# Mutating a minibinder against a putative pre-16S rRNA nuclease

The target is a putative pre-16S rRNA nuclease from an Anaerolineales bacterium, possibly just one domain of it. The site spans a strand near the N-terminus, neighboring loops, part of a helix and the acidic, aromatic C-terminal tail.

Target sequence: MTNYTKYLAVDLGEKRIGLALSDTLKIIAEPVDVFERTSRKADFAYIGQLVAAHNVSLIVMGLPVTLGGEEGRMAAWARSYGTELGQTLNLPVEFWDESLTSMQAERSLREQGLSSKQMKGRVDAVAAALLLQNYLEAQREDDWSWLSPPPEDDF

Starting binder, 93 residues: SEEAKKERDKLIEEMVKALLAGDKEKTKKVQDETMEFVIKNSKGASPSKKKELKRILRQIFRIAKGYFSLPDEDPEEKEKLAKHLRIRMNFLQ

Predicted structure:
Amino acid sequence: MTNYTKYLAVDLGEKRIGLALSDTLKIIAEPVDVFERTSRKADFAYIGQLVAAHNVSLIVMGLPVTLGGEEGRMAAWARSYGTELGQTLNLPVEFWDESLTSMQAERSLREQGLSSKQMKGRVDAVAAALLLQNYLEAQREDDWSWLSPPPEDDF
Amino acid sequence: SEEAKKERDKLIEEMVKALLAGDKEKTKKVQDETMEFVIKNSKGASPSKKKELKRILRQIFRIAKGYFSLPDEDPEEKEKLAKHLRIRMNFLQ
């Protein structure tokens, strides 16, 4: 049973990694941390501590694709990194399109009234949370048995 | 518009209040009012904007359902869900 596990999102950057976790019901994603990359071995050890501490059952790895949907050098790097991470930690890895998540994160933080200084260290973690939130939304089949869903035909 | 923003802010307060009170009936009423607000204020919106608003509404309703699924002994998780509901309702305009 996976009811008590969480999903971890990894937003791989050139210098930093953003991390986010789901709740146990897998409804929301929250930013957890940002850390600077050093080596894959050191990175994986750090991520493995979070995996163990939070009972993580799945890693969602951000996949940077171009606006045309093409995978380039950065996507190949993310796939290599994520594949090795999953093998090292013995966890499944899902690769998920992260197009525009950093821009969405910056917009969200500005709308909350944060200064440019306050946003700088939080954007990477918020982008990871948006990545995970998009993944969670795409996986869930809706159950509207006691709540009214938005009517598709009225829009 | 400023009137739409005031109506949105009122809906946010009513929704959070209903959740904190554990009031499923009031929560459903506020969900219906929130849906009416979005329909009214999105009539001229592009198809992509309407799709985004529907996605946000689904998230809001899932969060409300999840809030009532959590036990009373887990107030930290309930606070997280209420925080995320408030954030998402701010994007309904």

All structures and outcomes here were computed, and no affinity was measured. Each design was built on the baseline, the best binder up to that point, and compared with it.

## K24W/K54D/R55H/Q59Y

For the K24W/K54D/R55H/Q59Y design, predicted binding deteriorated. In the binder's third helix, R55 had formed a salt bridge with target E137, Q59 had hydrogen-bonded to that same glutamate, and K54 had rested against target F155. Binder K24 had only grazed target W146. No reliable complex emerged, perhaps because two positive charges were removed opposite an acidic surface. The start remained the baseline.

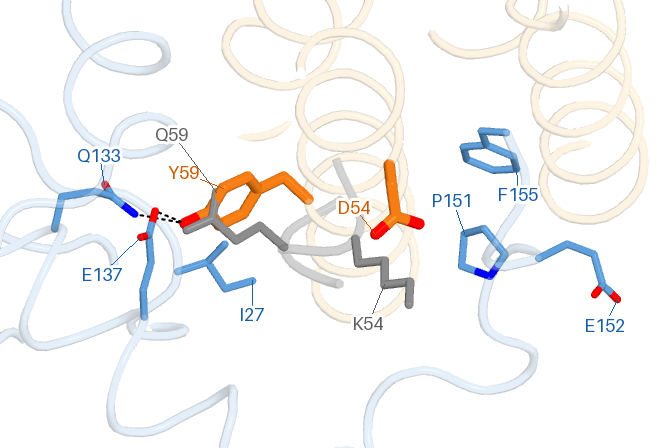
Q59Y and K54D near target E137 and F155, with old side chains gray, new ones orange and target residues blue. In every panel, a dashed line is a polar contact in that particular model; the text counts only contacts that most of the models share.

## R58E/L81E

The binder was altered by R58E/L81E, and its modelled grip loosened. Binder R58 had paired with target D142 and lain against W144, while L81, in the fourth helix, had covered target I28. The design could not be placed with confidence and was dropped. Glutamate plausibly suited neither an acidic partner nor a hydrophobic one.

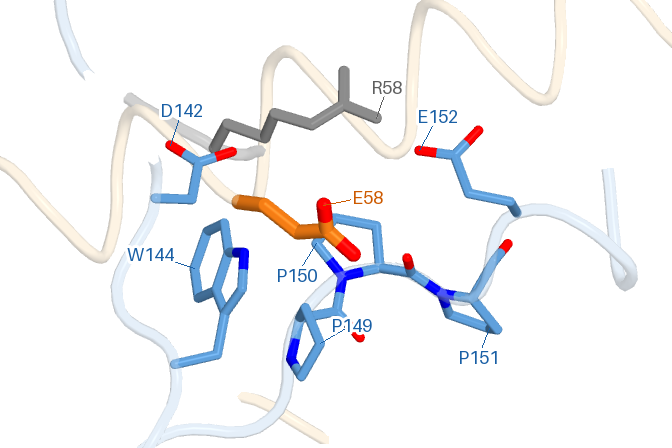
R58E near target D142 and W144, laid onto the baseline's pose.

## M35I/F91I

M35I/F91I was predicted to be favorable and became the baseline. In the second helix, M35 had packed against target P150 and P151, whereas I35 only brushed S148 and P149. Binder position 91 lost its contact with target E111, and the salt bridge to target E30 passed from binder K80 to K83. These contacts did not explain the gain.

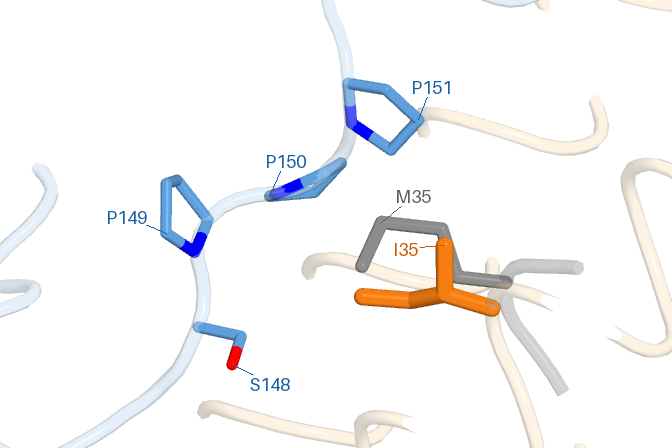
M35I beside target S148 through P151.

## K54R/E77S

Introducing K54R/E77S greatly weakened predicted binding, so the baseline stood. Binder K54 had touched target F155 and hydrogen-bonded to the E152 backbone. Binder E77 had bridged to target K6, despite lying near the like-charged D23. No dependable pose remained. Arginine kept the charge at 54, so either its shape or the lost K6 pairing may have mattered.

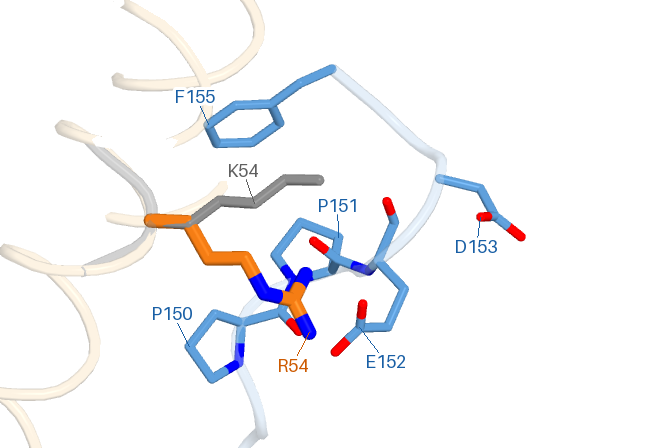
K54R near target E152 and F155, laid onto the baseline's pose.

## Q31N/I39L/I63M/K80Q

The binder bearing Q31N/I39L/I63M/K80Q fell far below the baseline in the predictions and was discarded. Binder Q31, I39 and I63 had packed against target L147, F155 and I28, respectively, while K80 had sat near the like-charged target K6. The mutations looked mild, yet the binding mode became uncertain. Reshaping three packing residues together may have spoiled the fit.

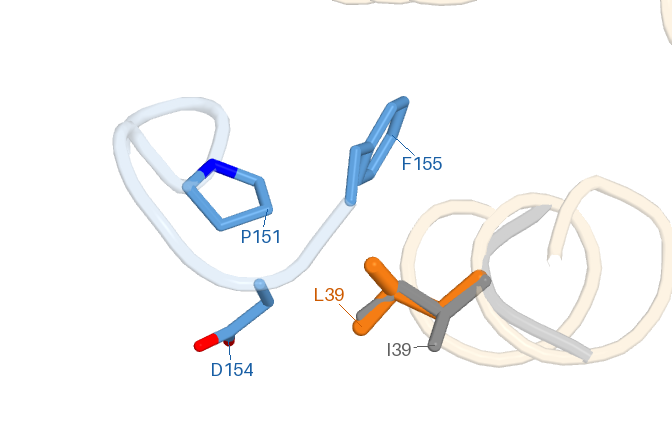
I39L near target P151, D154 and F155, laid onto the baseline's pose.

## K65Y/F68L

For K65Y/F68L, computed binding deteriorated sharply, and neither mutation was kept. Binder K65 and F68 had both leaned on target W146, with K65 also bridging to D143. The design had no trustworthy pose, possibly because tyrosine could not replace the charge and leucine offered the tryptophan less surface.

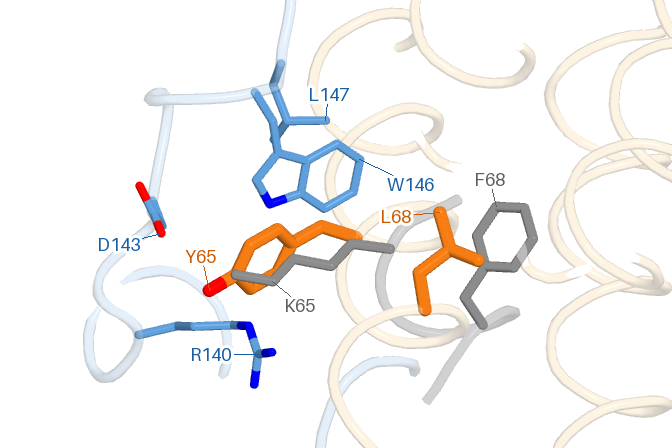
K65Y and F68L near target D143 and W146.

## K50E/R58V

K50E/R58V loosened the predicted grip considerably and was set aside. Binder K50 had lain against target F155 and hydrogen-bonded to its backbone. Valine at 58 lacked the reach and charge to pair with target D142. Neither replacement of R58 gave a confident complex, suggesting that the arginine mattered, although it was never mutated alone.

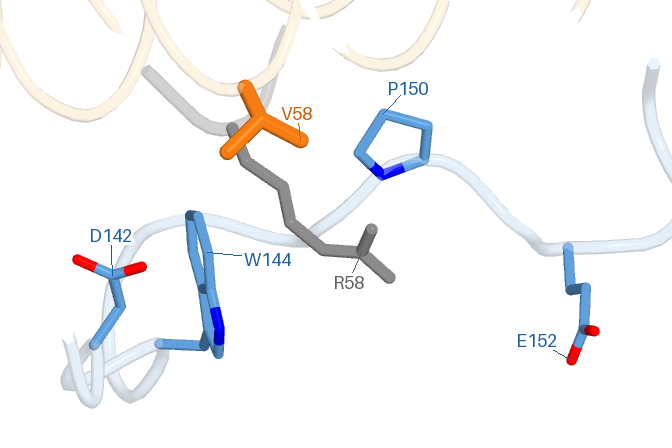
R58V near target D142 and W144.

## R62Y/K65H

R62Y/K65H was computed to be strongly unfavorable, leaving the baseline unchanged. Binder R62 and K65 had formed salt bridges with target D142 and D143. Tyrosine is neutral and histidine usually so, and losing both pairings may explain why no convincing pose was found.

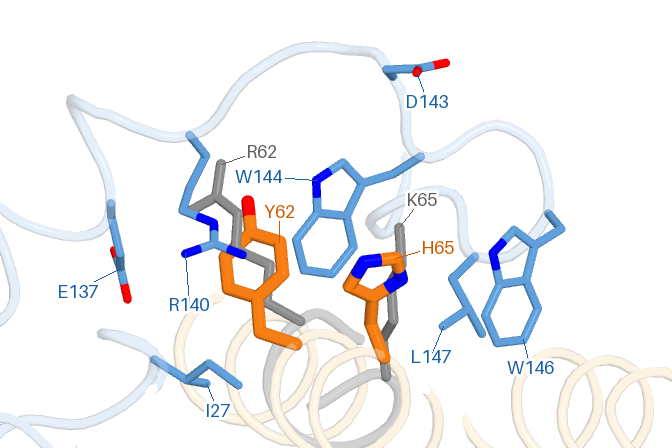
R62Y and K65H near target R140, D143 and W146.

## K50L/K65R

With K50L/K65R introduced, predicted binding weakened greatly, and the design was dropped for a still-intact baseline. Its placement on the target was unresolved. Leucine could not donate binder K50's side-chain hydrogen bond to target F155. Arginine preserved the charge facing target D143, so charge at 65 was apparently not enough, though K50L alone could have caused the decline.

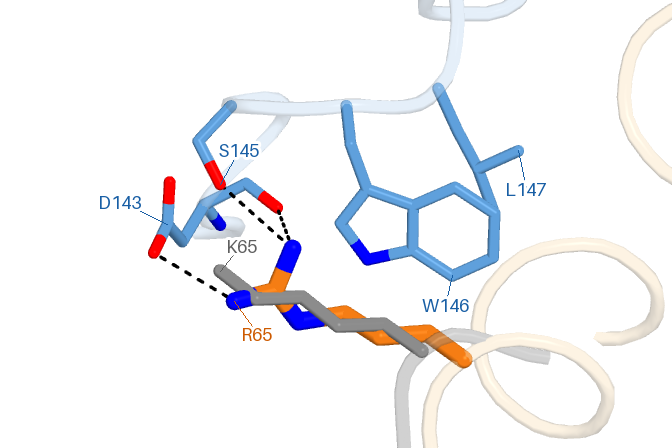
K65R near target D143 and W146.

## I39K/F61H/K83R/I91Q

The binder bearing I39K/F61H/K83R/I91Q was predicted to outperform the baseline and replaced it. Binder I39 had touched target F155, whereas K39 lay along P151 and formed a salt bridge with D154. Binder H61 retained phenylalanine's contact with target L147, added W144 and hydrogen-bonded to the D143 backbone.

Binder R83 maintained the bridge to target E30, Q91 made no lasting contact, and E77 gained a hydrogen bond to target T24. The new polar interactions probably helped, but no mutation could be credited individually.

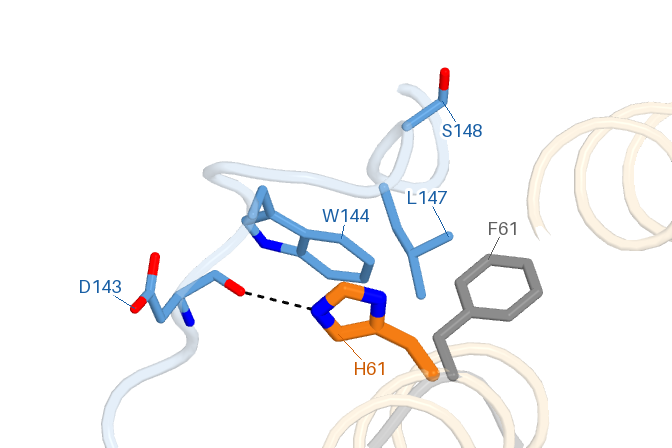
F61H among target D143, W144 and L147.

## L57F/A64I/L81M/H84I

For L57F/A64I/L81M/H84I, modelled binding deteriorated markedly, and the baseline stayed. Binder F57 added target F155 to its P150 contact, and I64 pressed more fully on target W146 and L147. However, binder M81 shifted from target I28 to D23 and L25, while I84 lost histidine's hydrogen bond to target E30. Binder R83's bridge to E30 also disappeared. Extra hydrophobic packing apparently did not compensate for these losses.

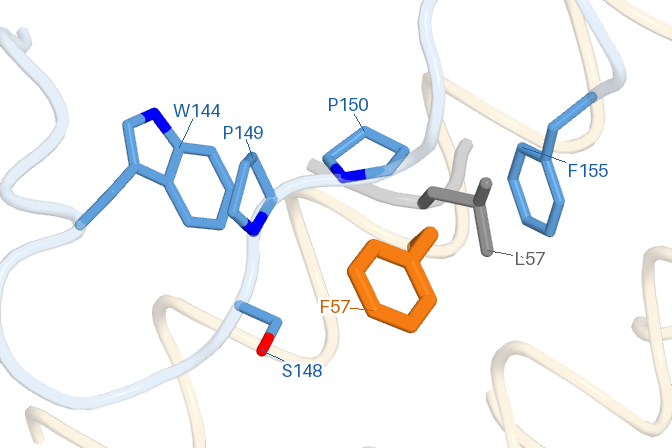
L57F near target P150 and F155.

## D32S/Q59D

D32S/Q59D greatly loosened the computed grip and was not retained. Binder S32 lost aspartate's hydrogen bond to target S148. Binder Q59 had hydrogen-bonded to the target I27 backbone and lain against E137; D59 instead put a negative charge beside that glutamate, a likely source of repulsion. The bond from binder R88 to target Q133 also vanished.

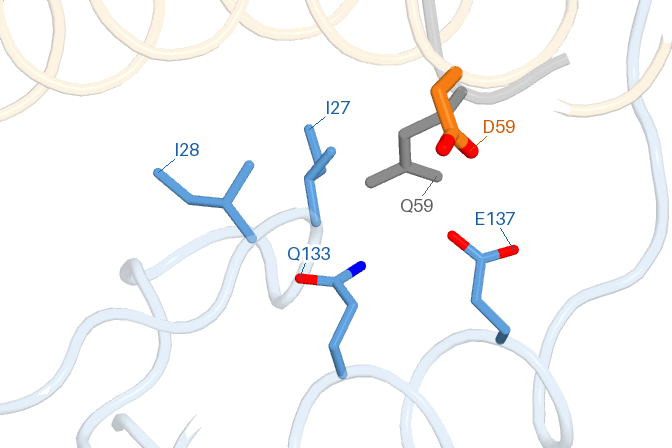
Q59D near target I27 and E137.

## K39W/H61W

K39W/H61W was predicted to be highly unfavorable and was discarded. Binder W39 touched target D154 and F155 but could not form a salt bridge. Binder W61 spread across target W144 and L147 through P150, exchanging the backbone hydrogen bond at D143 for one at L147. Meanwhile, binder R58 left target W144, and binder D32 and Q59 lost hydrogen bonds. The bulky rings may have displaced useful neighbors.

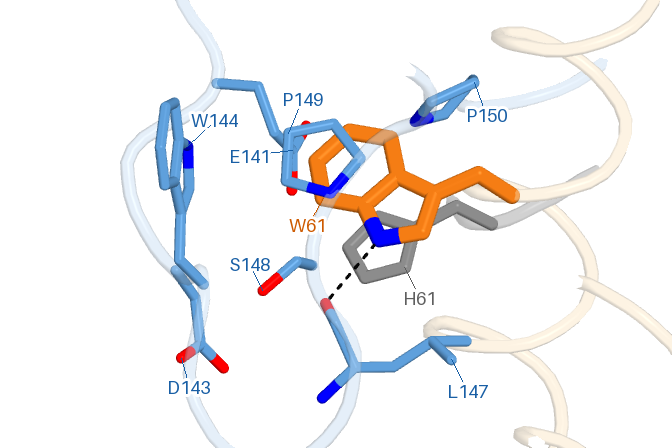
H61W near target D143, W144 and L147 through P150.

## K24E/S48A

Introducing K24E/S48A improved predicted binding, giving a new baseline. Binder E24 kept lysine's packing against target W146 and added a hydrogen bond, plausibly by accepting one from the indole NH. Binder K28 and H61 also gained contact with W146, although D32 lost its bond to target S148. Binder position 48 had no stable contact before or after, making K24E the likelier, though unproven, contributor.

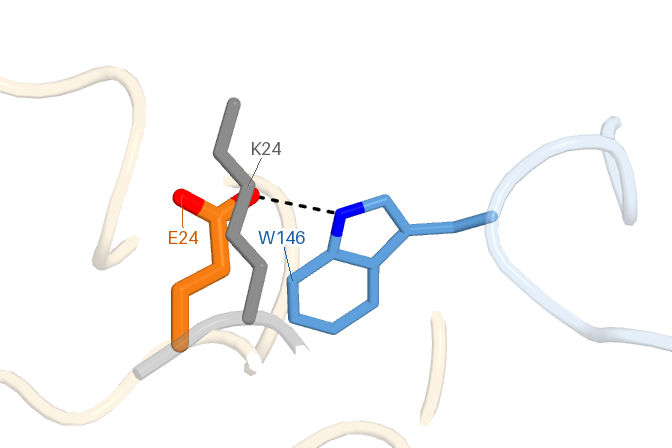
K24E beside target W146.

## D32A/P75K

The binder bearing D32A/P75K surpassed the baseline in the predictions and was kept. Binder D32 had by then only skimmed target L147 and S148, and neither new side chain made steady contact. Elsewhere, binder K28 regained target L147 and I35 reached W144. Any benefit was probably indirect. That position 32 tolerated alanine also pointed to Q59D as the greater problem in D32S/Q59D.

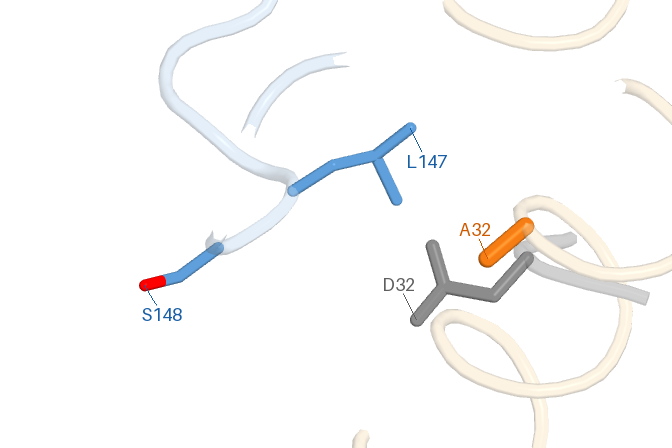
D32A near target L147 and S148.

## The best design

This last design was the best overall, with a confidently modelled interface and predicted binding far better than the start's. It carried K24E/D32A/M35I/I39K/S48A/F61H/P75K/K83R/F91Q.

Final sequence: SEEAKKERDKLIEEMVKALLAGDEEKTKKVQAETIEFVKKNSKGASPAKKKELKRILRQIHRIAKGYFSLPDEDKEEKEKLARHLRIRMNQLQ

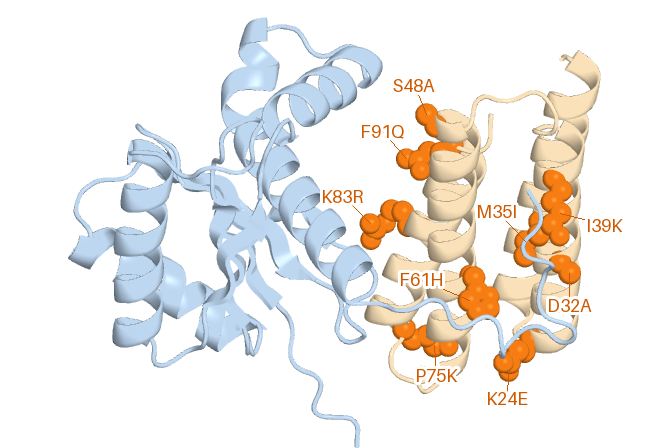
The final complex, with the target pale blue, the binder pale orange and side chains that differ from the start shown as orange spheres.

## What this target wants from a binder

The predictions favored long, positive side chains facing the target's acids: binder K39 at D154, R55 at E137, R58 and R62 at D142, K65 at D143, and R83 at E30. They also favored hydrogen bonds from binder E24 to target W146, Q59 to the I27 backbone, H61 to the D143 backbone, H84 to E30, and E77 to T24.

Packing complemented these polar contacts. Binder I63 and L81 covered target I28, V38, K54 and L57 met target F155, and I35 and H61 lay against target W144.

The predictions disfavored designs that stripped the binder's third helix of positive charge, put an acid at 59, or traded polar contacts for bulk at 39, 61 or 84. Because mutations always came in groups, each single-position preference remains an inference.